A phenylalanine on one of the target's strands lies where two nanobody loops meet, with CDR2 and CDR3 both resting against it. The target is the bacterial UPF0225 protein ARTSIC4J27_4528. All structures and binding effects described here are computed, and none has been measured.

Target sequence: MVEDTESRNCMCLSGEQYRMCCGRFHSGSAEAATAEQLMRSRYSAFVLLDESYLLRTWHPSEAPKHLDLDPGMEWRRLDIVSTGRGGPLDVQGTVEFKAYFRQGGDRGVLHEVSRFVREHGRWFYLDGKIMA

Starting nanobody: QVQLQESGGGLVQPGGSLRLSCAASGFTFSDYIMSWVRQAPGEGREWVSDISSDGGQMFYADSVKGRFTIARDNVKNTLYLLMDSLKSDDTAVYYCARAKTIAYRDDDRYDHWGQGTQVTVSS

Predicted starting complex, target first:
């Protein structure tokens, strides 16, 4: 039974309700103003298996042609480790994060430094470097 | 040039074992996630297993968990797949692939592929 995501706390662990946090970006009622906001919204989209949001926020030069998320990969926690630029006045940014998951009962961590660019007033995920 | 060369495939009976190897060259092997992906005749590609760049994290498809073991040797730049308790369903071409991320399993996550090695399990 899927719980009501609109009233629950946001999966990105911002401390806000989903509808007032990442839900605004997923619905299209707002655009992320910072690279970190975009990164958090993409993490929440992975949790929700929202492939279309991930694809439309991916920079076209790097986006996969299609995306098939594995529901067996359960995202459990997000830690933002650091950011480089990506503020409201920047056009480039980086976000270093650790995203904790389970796959088939095994624990894992995705430790990545992601690059973001702002084009035409919108932030896009470009690519990332995986940190062992 | 990035090269991935698989070996170790062959014909085995059900219940048998094989060890696949993938020799990597042309890149810093220890910086990359590596994967095994298989393709049975007439079917799409199926993710089998991932191993993190340092070898500390390993993940398996449900269909092979408990029977297959992925490993890497970052000194010899070699990826391995140890396959035990083989079943006819494991018959496929097995590919070594370099992955950009663990976050999804589409073919576009892989930026380089080997040529594949055939594994055939039949009685």

Numbering runs sequentially along each chain, without an antibody scheme. The starting nanobody is the first working design.

## Variant 1: Tyr104Phe and Asp106Phe

With Tyr104Phe and Asp106Phe in CDR3, predicted binding is far weaker. Binder Tyr104 originally lies against target Trp58 and Leu67, while binder Asp106 hydrogen-bonds to the backbone of target Leu67 and Asp68. The variant has no reliable pose, and either the lost hydroxyl or the ring replacing aspartate could be responsible.

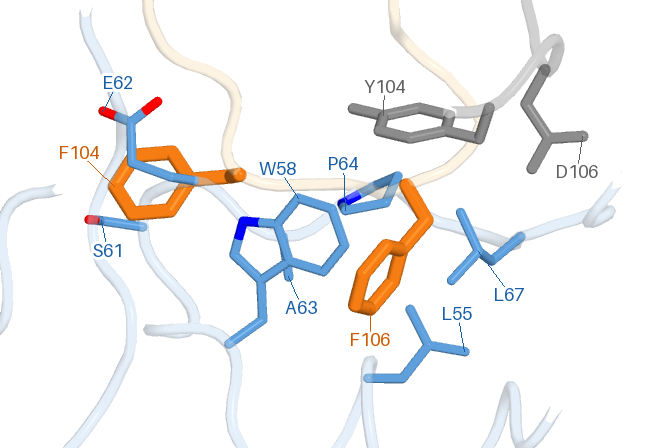
Tyr104Phe and Asp106Phe are overlaid on the earlier pose near target Trp58, Pro64 and Leu67, with old side chains gray, new ones orange and target residues blue. These views use one predicted model apiece and draw its polar contacts as dashes; a bond that most other predictions lack is treated as absent in the text.

## Variant 2: Gln57Glu

Gln57Glu, in CDR2, scores below the working design. Glutamate keeps the hydrogen bond to the backbone of target Val109, and binder Trp47 gains contact with target Gln103. The contacts do not explain the decline, though taking a charge partly out of water may be costly.

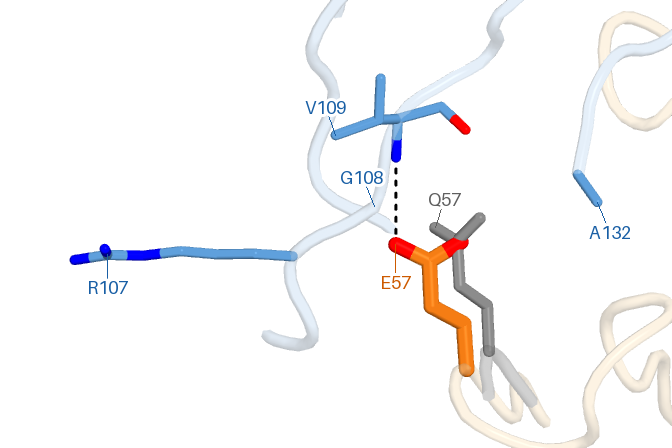
Gln57Glu is shown with target Arg107, Gly108 and Val109.

## Variant 3: Thr101Leu

The CDR3 substitution Thr101Leu makes the modelled interface deteriorate sharply. Threonine only grazes target Leu110, Glu112 and Ile130, yet with leucine the complex cannot be placed confidently. The larger side chain may not fit, or threonine may help shape the loop.

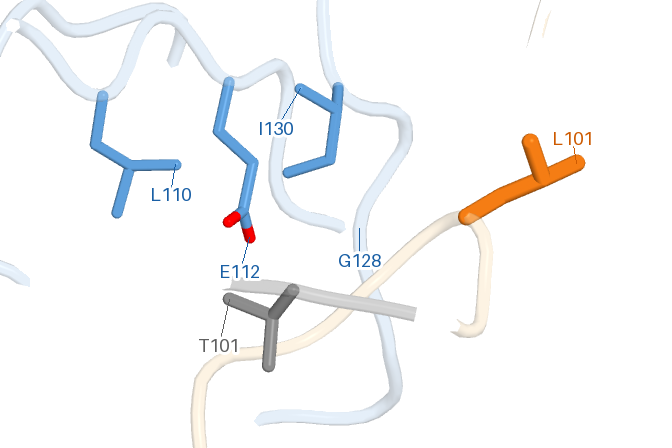
Thr101Leu is overlaid on the earlier pose beside target Leu110, Glu112 and Ile130.

## Variant 4: Asp108Leu

Asp108Leu, also in CDR3, scores far below the working design. Aspartate rests on target Pro64 and hydrogen-bonds to the backbone of target Lys65. No dependable pose emerges with leucine, whose greasy side chain may be unsuited to a spot beside polar backbone.

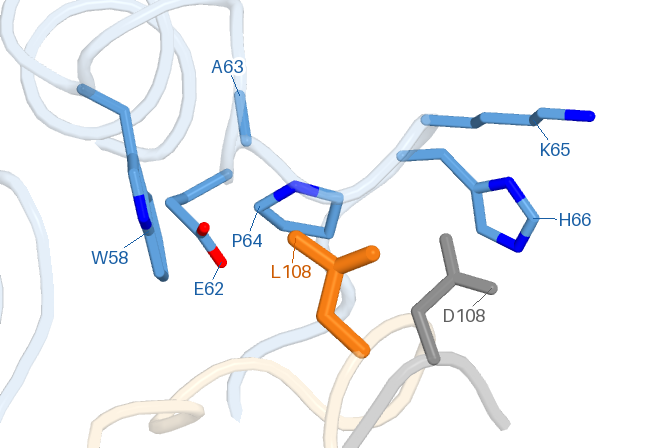
Asp108Leu is placed on the earlier pose near target Pro64, Lys65 and His66.

## Variant 5: Phe59Lys

Predicted binding is much weaker with Phe59Lys in CDR2. The binder's ring covers target Phe101, Gln103 and the stretch from Asp106 to Gly108. A flexible, charged lysine probably cannot replace that broad surface, although its own placement is uncertain.

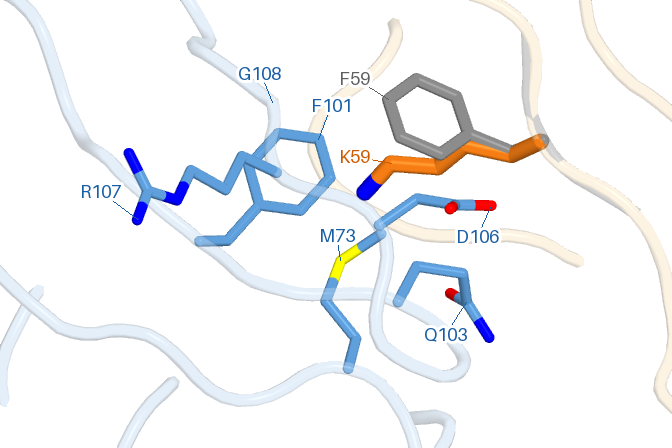
Phe59Lys is superimposed on the earlier pose with target Phe101, Gln103 and Asp106.

## Variant 6: Gln57His

Gln57His in CDR2 scores far below the working design. Glutamine reaches the backbone of target Val109, whereas the histidine variant yields no trustworthy pose. A shorter, stiffer side chain may be unable to present a hydrogen-bonding group in the same place.

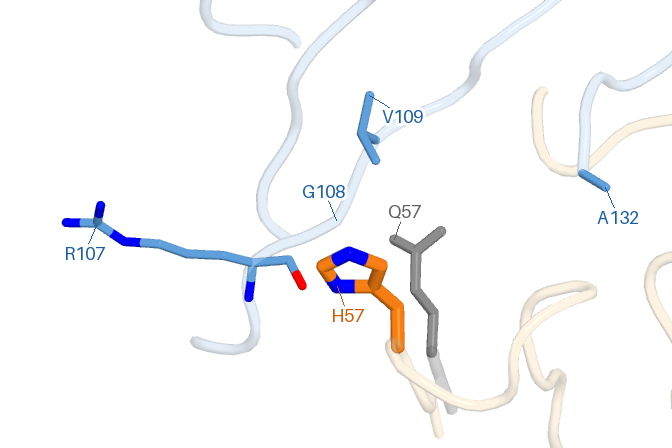
Gln57His appears with target Arg107, Gly108 and Val109.

## Variant 7: Gln57Glu and Thr101His

When Gln57Glu in CDR2 is paired with Thr101His in CDR3, the modelled interface deteriorates greatly. Without a reliable pose, the fate of the bond to target Val109 and of threonine's light contacts is unknown. Gln57Glu alone costs less, suggesting that the bulky histidine adds to the damage.

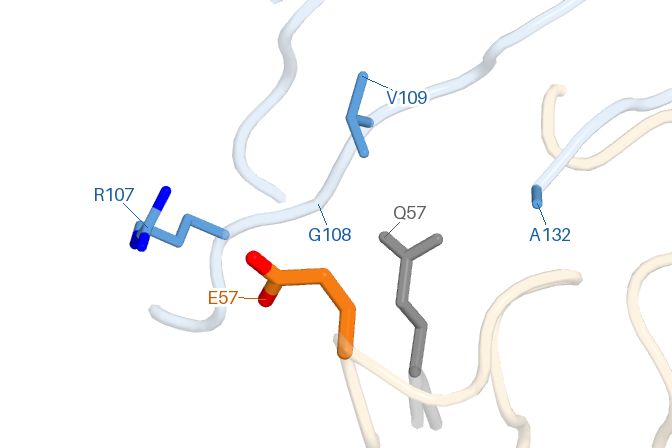
The Gln57Glu substitution of this pair is shown near target Gly108, Val109 and Ala132.

## Variant 8: Arg105Tyr

Arg105Tyr in CDR3 leaves predicted binding far weaker. Arginine hydrogen-bonds to target Gln103, and the tyrosine variant has no well-defined placement. A rigid, neutral ring probably cannot reproduce the reach and bonding geometry of arginine.

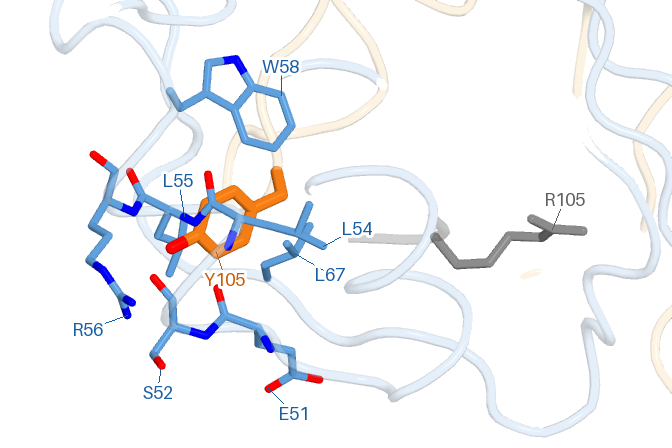
Arg105Tyr is overlaid on the earlier pose with target Leu55, Trp58 and Leu67.

## Variant 9: Gln57Tyr and Ile102Phe

Together, Gln57Tyr in CDR2 and Ile102Phe in CDR3 score below the working design. Tyrosine lies along target Arg107, Gly108 and Val109 but loses glutamine's backbone hydrogen bond. Phenylalanine keeps isoleucine's contact with target Phe101 and gives up target Leu110. Either loss could explain the result.

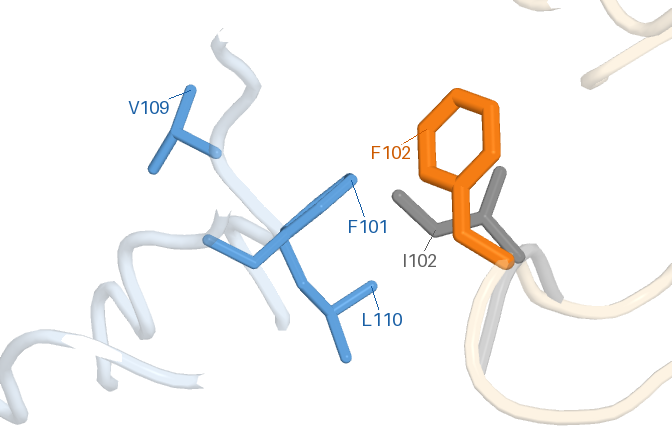
Ile102Phe is shown with target Phe101, Val109 and Leu110.

## Variant 10: Tyr104Trp

With Tyr104Trp in CDR3, the modelled interface deteriorates severely. Tyrosine fits against target Trp58 and Leu67, and the larger indole may crowd that space. This remains an inference, since the variant cannot be positioned reliably.

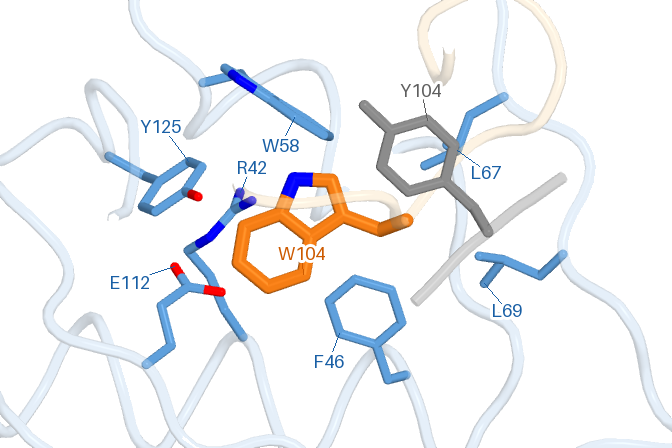
Tyr104Trp is laid on the earlier pose among target Phe46, Trp58 and Leu67.

## Variant 11: Ser53Leu

Ser53Leu in CDR2 makes predicted binding stronger. Serine only brushes target Ala132, while leucine packs against both Ile130 and Ala132 at the target's C-terminal end. The longer, nonpolar side chain probably buries hydrophobic surface beyond serine's reach. Ser53Leu joins the working design.

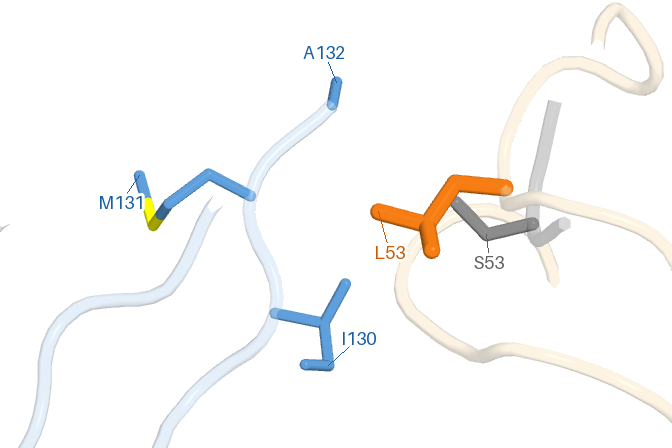
Ser53Leu is shown beside target Ile130, Met131 and Ala132.

## Variant 12: Ile102Ala and Tyr104Phe

The CDR3 pair Ile102Ala and Tyr104Phe scores far below the updated working design. Alanine removes most of a side chain that meets target Phe101 and Leu110, and phenylalanine removes the hydroxyl from the ring beside target Trp58. No credible pose results, and the two effects cannot be separated.

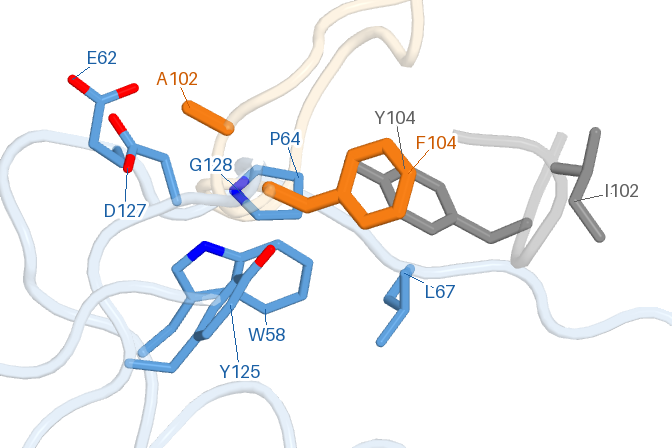
Ile102Ala and Tyr104Phe are overlaid on the earlier pose near target Trp58, Leu67 and Tyr125.

## Variant 13: Met58Lys and Asp108Ser

With Met58Lys in CDR2 and Asp108Ser in CDR3, the modelled interface improves. Lysine, like methionine, hardly reaches target Asp106. Serine loses the bond to the backbone of target Lys65 and only skims target Pro64, so the contacts do not explain the gain. Both substitutions make the binder more positive, which might suit a site with several aspartates. Both are carried forward, with neither credited alone.

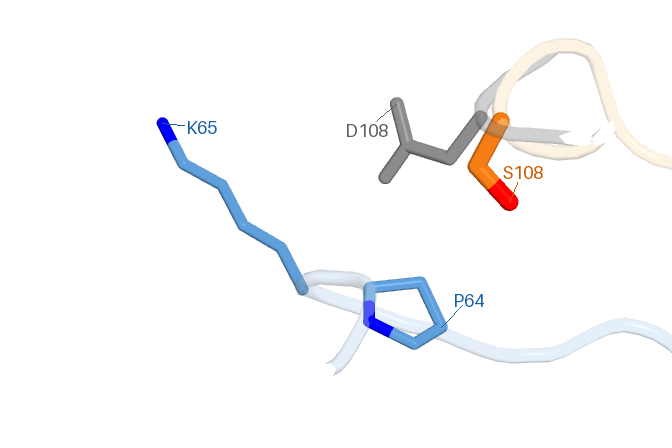
Asp108Ser appears with target Pro64 and Lys65.

## Variant 14: Asp106Ser

Asp106Ser in CDR3 scores above the working design. By this stage, the binder's aspartate has only faint contact with target His66, Leu67 and Asp68. Serine settles against that stretch, hydrogen-bonds to the backbone of His66 and Leu67, and pairs its own backbone with Leu67.

Nearby, binder Arg105 gains a main-chain hydrogen bond with target Leu67 and contact with Asp68, while binder Ile102 reaches target Trp75. A small, neutral side chain probably lets the loop draw closer by relieving repulsion from target Asp68. The working design takes on Asp106Ser.

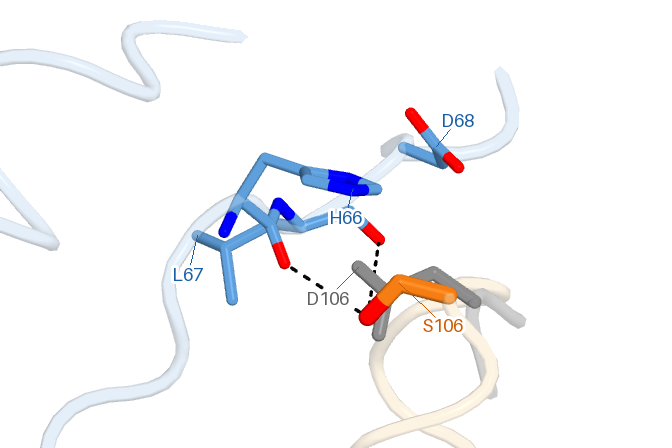
Asp106Ser is shown with target His66, Leu67 and Asp68.

## Variant 15: Leu53Ser and Ile102Ser

Combining Leu53Ser in CDR2 with Ile102Ser in CDR3 gives far weaker predicted binding. The first removes the leucine lying on target Ile130 and Ala132. The second puts a small polar group where isoleucine meets target Met73, Trp75, Phe101 and Leu110. The pose becomes uncertain, and since earlier designs dock with binder Ser53, Ile102Ser is the likelier main cause.

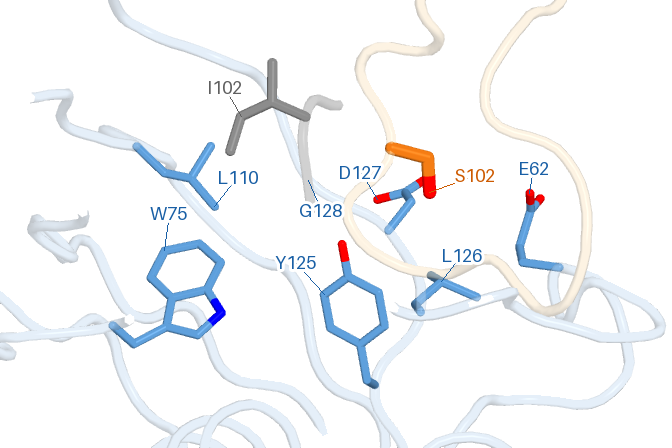
Ile102Ser is placed on the earlier pose near target Trp75, Leu110 and Tyr125.

## Variant 16: Lys58His

Lys58His in CDR2 leaves predicted binding essentially unchanged. Both side chains make only glancing contact with target Asp106. Binder Ile102 loses its packing with target Trp75, as does binder Ser106 with target Asp68, at no evident cost. Histidine is mostly neutral, so a full positive charge seems unnecessary here. The working design keeps lysine.

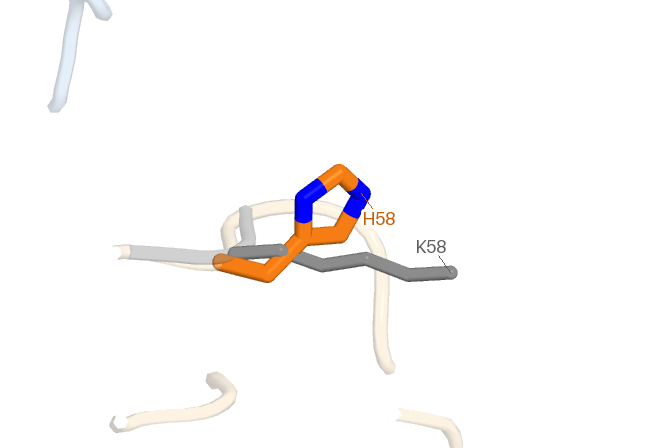
Lys58His is shown with no target residue close enough to draw.

## The best design and what the target favors

Variant 14 is the best overall, carrying Ser53Leu, Met58Lys, Asp106Ser and Asp108Ser. Its interface is modelled with confidence, and its predicted binding is far stronger than that of the start.

Final sequence: QVQLQESGGGLVQPGGSLRLSCAASGFTFSDYIMSWVRQAPGEGREWVSDISLDGGQKFYADSVKGRFTIARDNVKNTLYLLMDSLKSDDTAVYYCARAKTIAYRSDSRYDHWGQGTQVTVSS

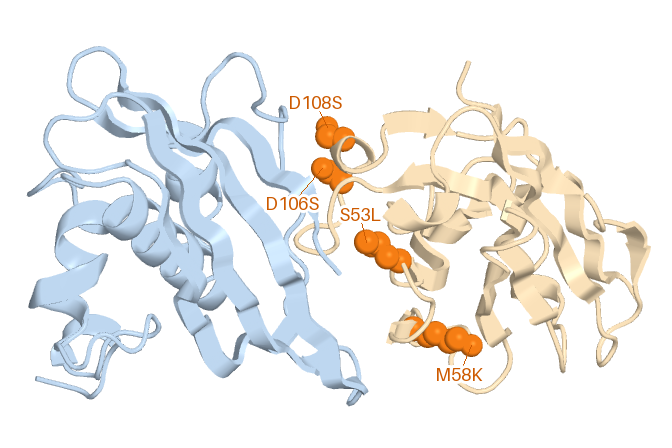
The final complex is shown with the target pale blue, the binder pale orange and side chains that differ from the start as orange spheres.

The predictions favor a hydrophobic center, with binder Phe59 spread over the strands around target Phe101 and binder Ile102 among target Met73, Trp75, Phe101 and Leu110. Binder Leu53 extends the nonpolar contact to target Ile130 and Ala132. Binder Tyr104 suits target Trp58 and Leu67 better than tryptophan does, while phenylalanine there is never tested alone.

Around that center, the models prefer polar side chains with suitable reach. Binder Gln57 bonds to the backbone of target Val109, and the small, neutral binder Ser106 to that of target His66 and Leu67. Binder Arg105 bonds to target Gln103 and forms a salt bridge with target Asp70. The binder's framework Lys65 pairs with target Asp106, though no variant tests it.

On the binder, position 58 accepts lysine or histidine, and position 108 accommodates serine. The predictions argue against leucine at 108, bulkier residues at 101, lysine at 59, tyrosine at 105, glutamate or histidine at 57, aspartate at 106 and, less certainly, small side chains at 102.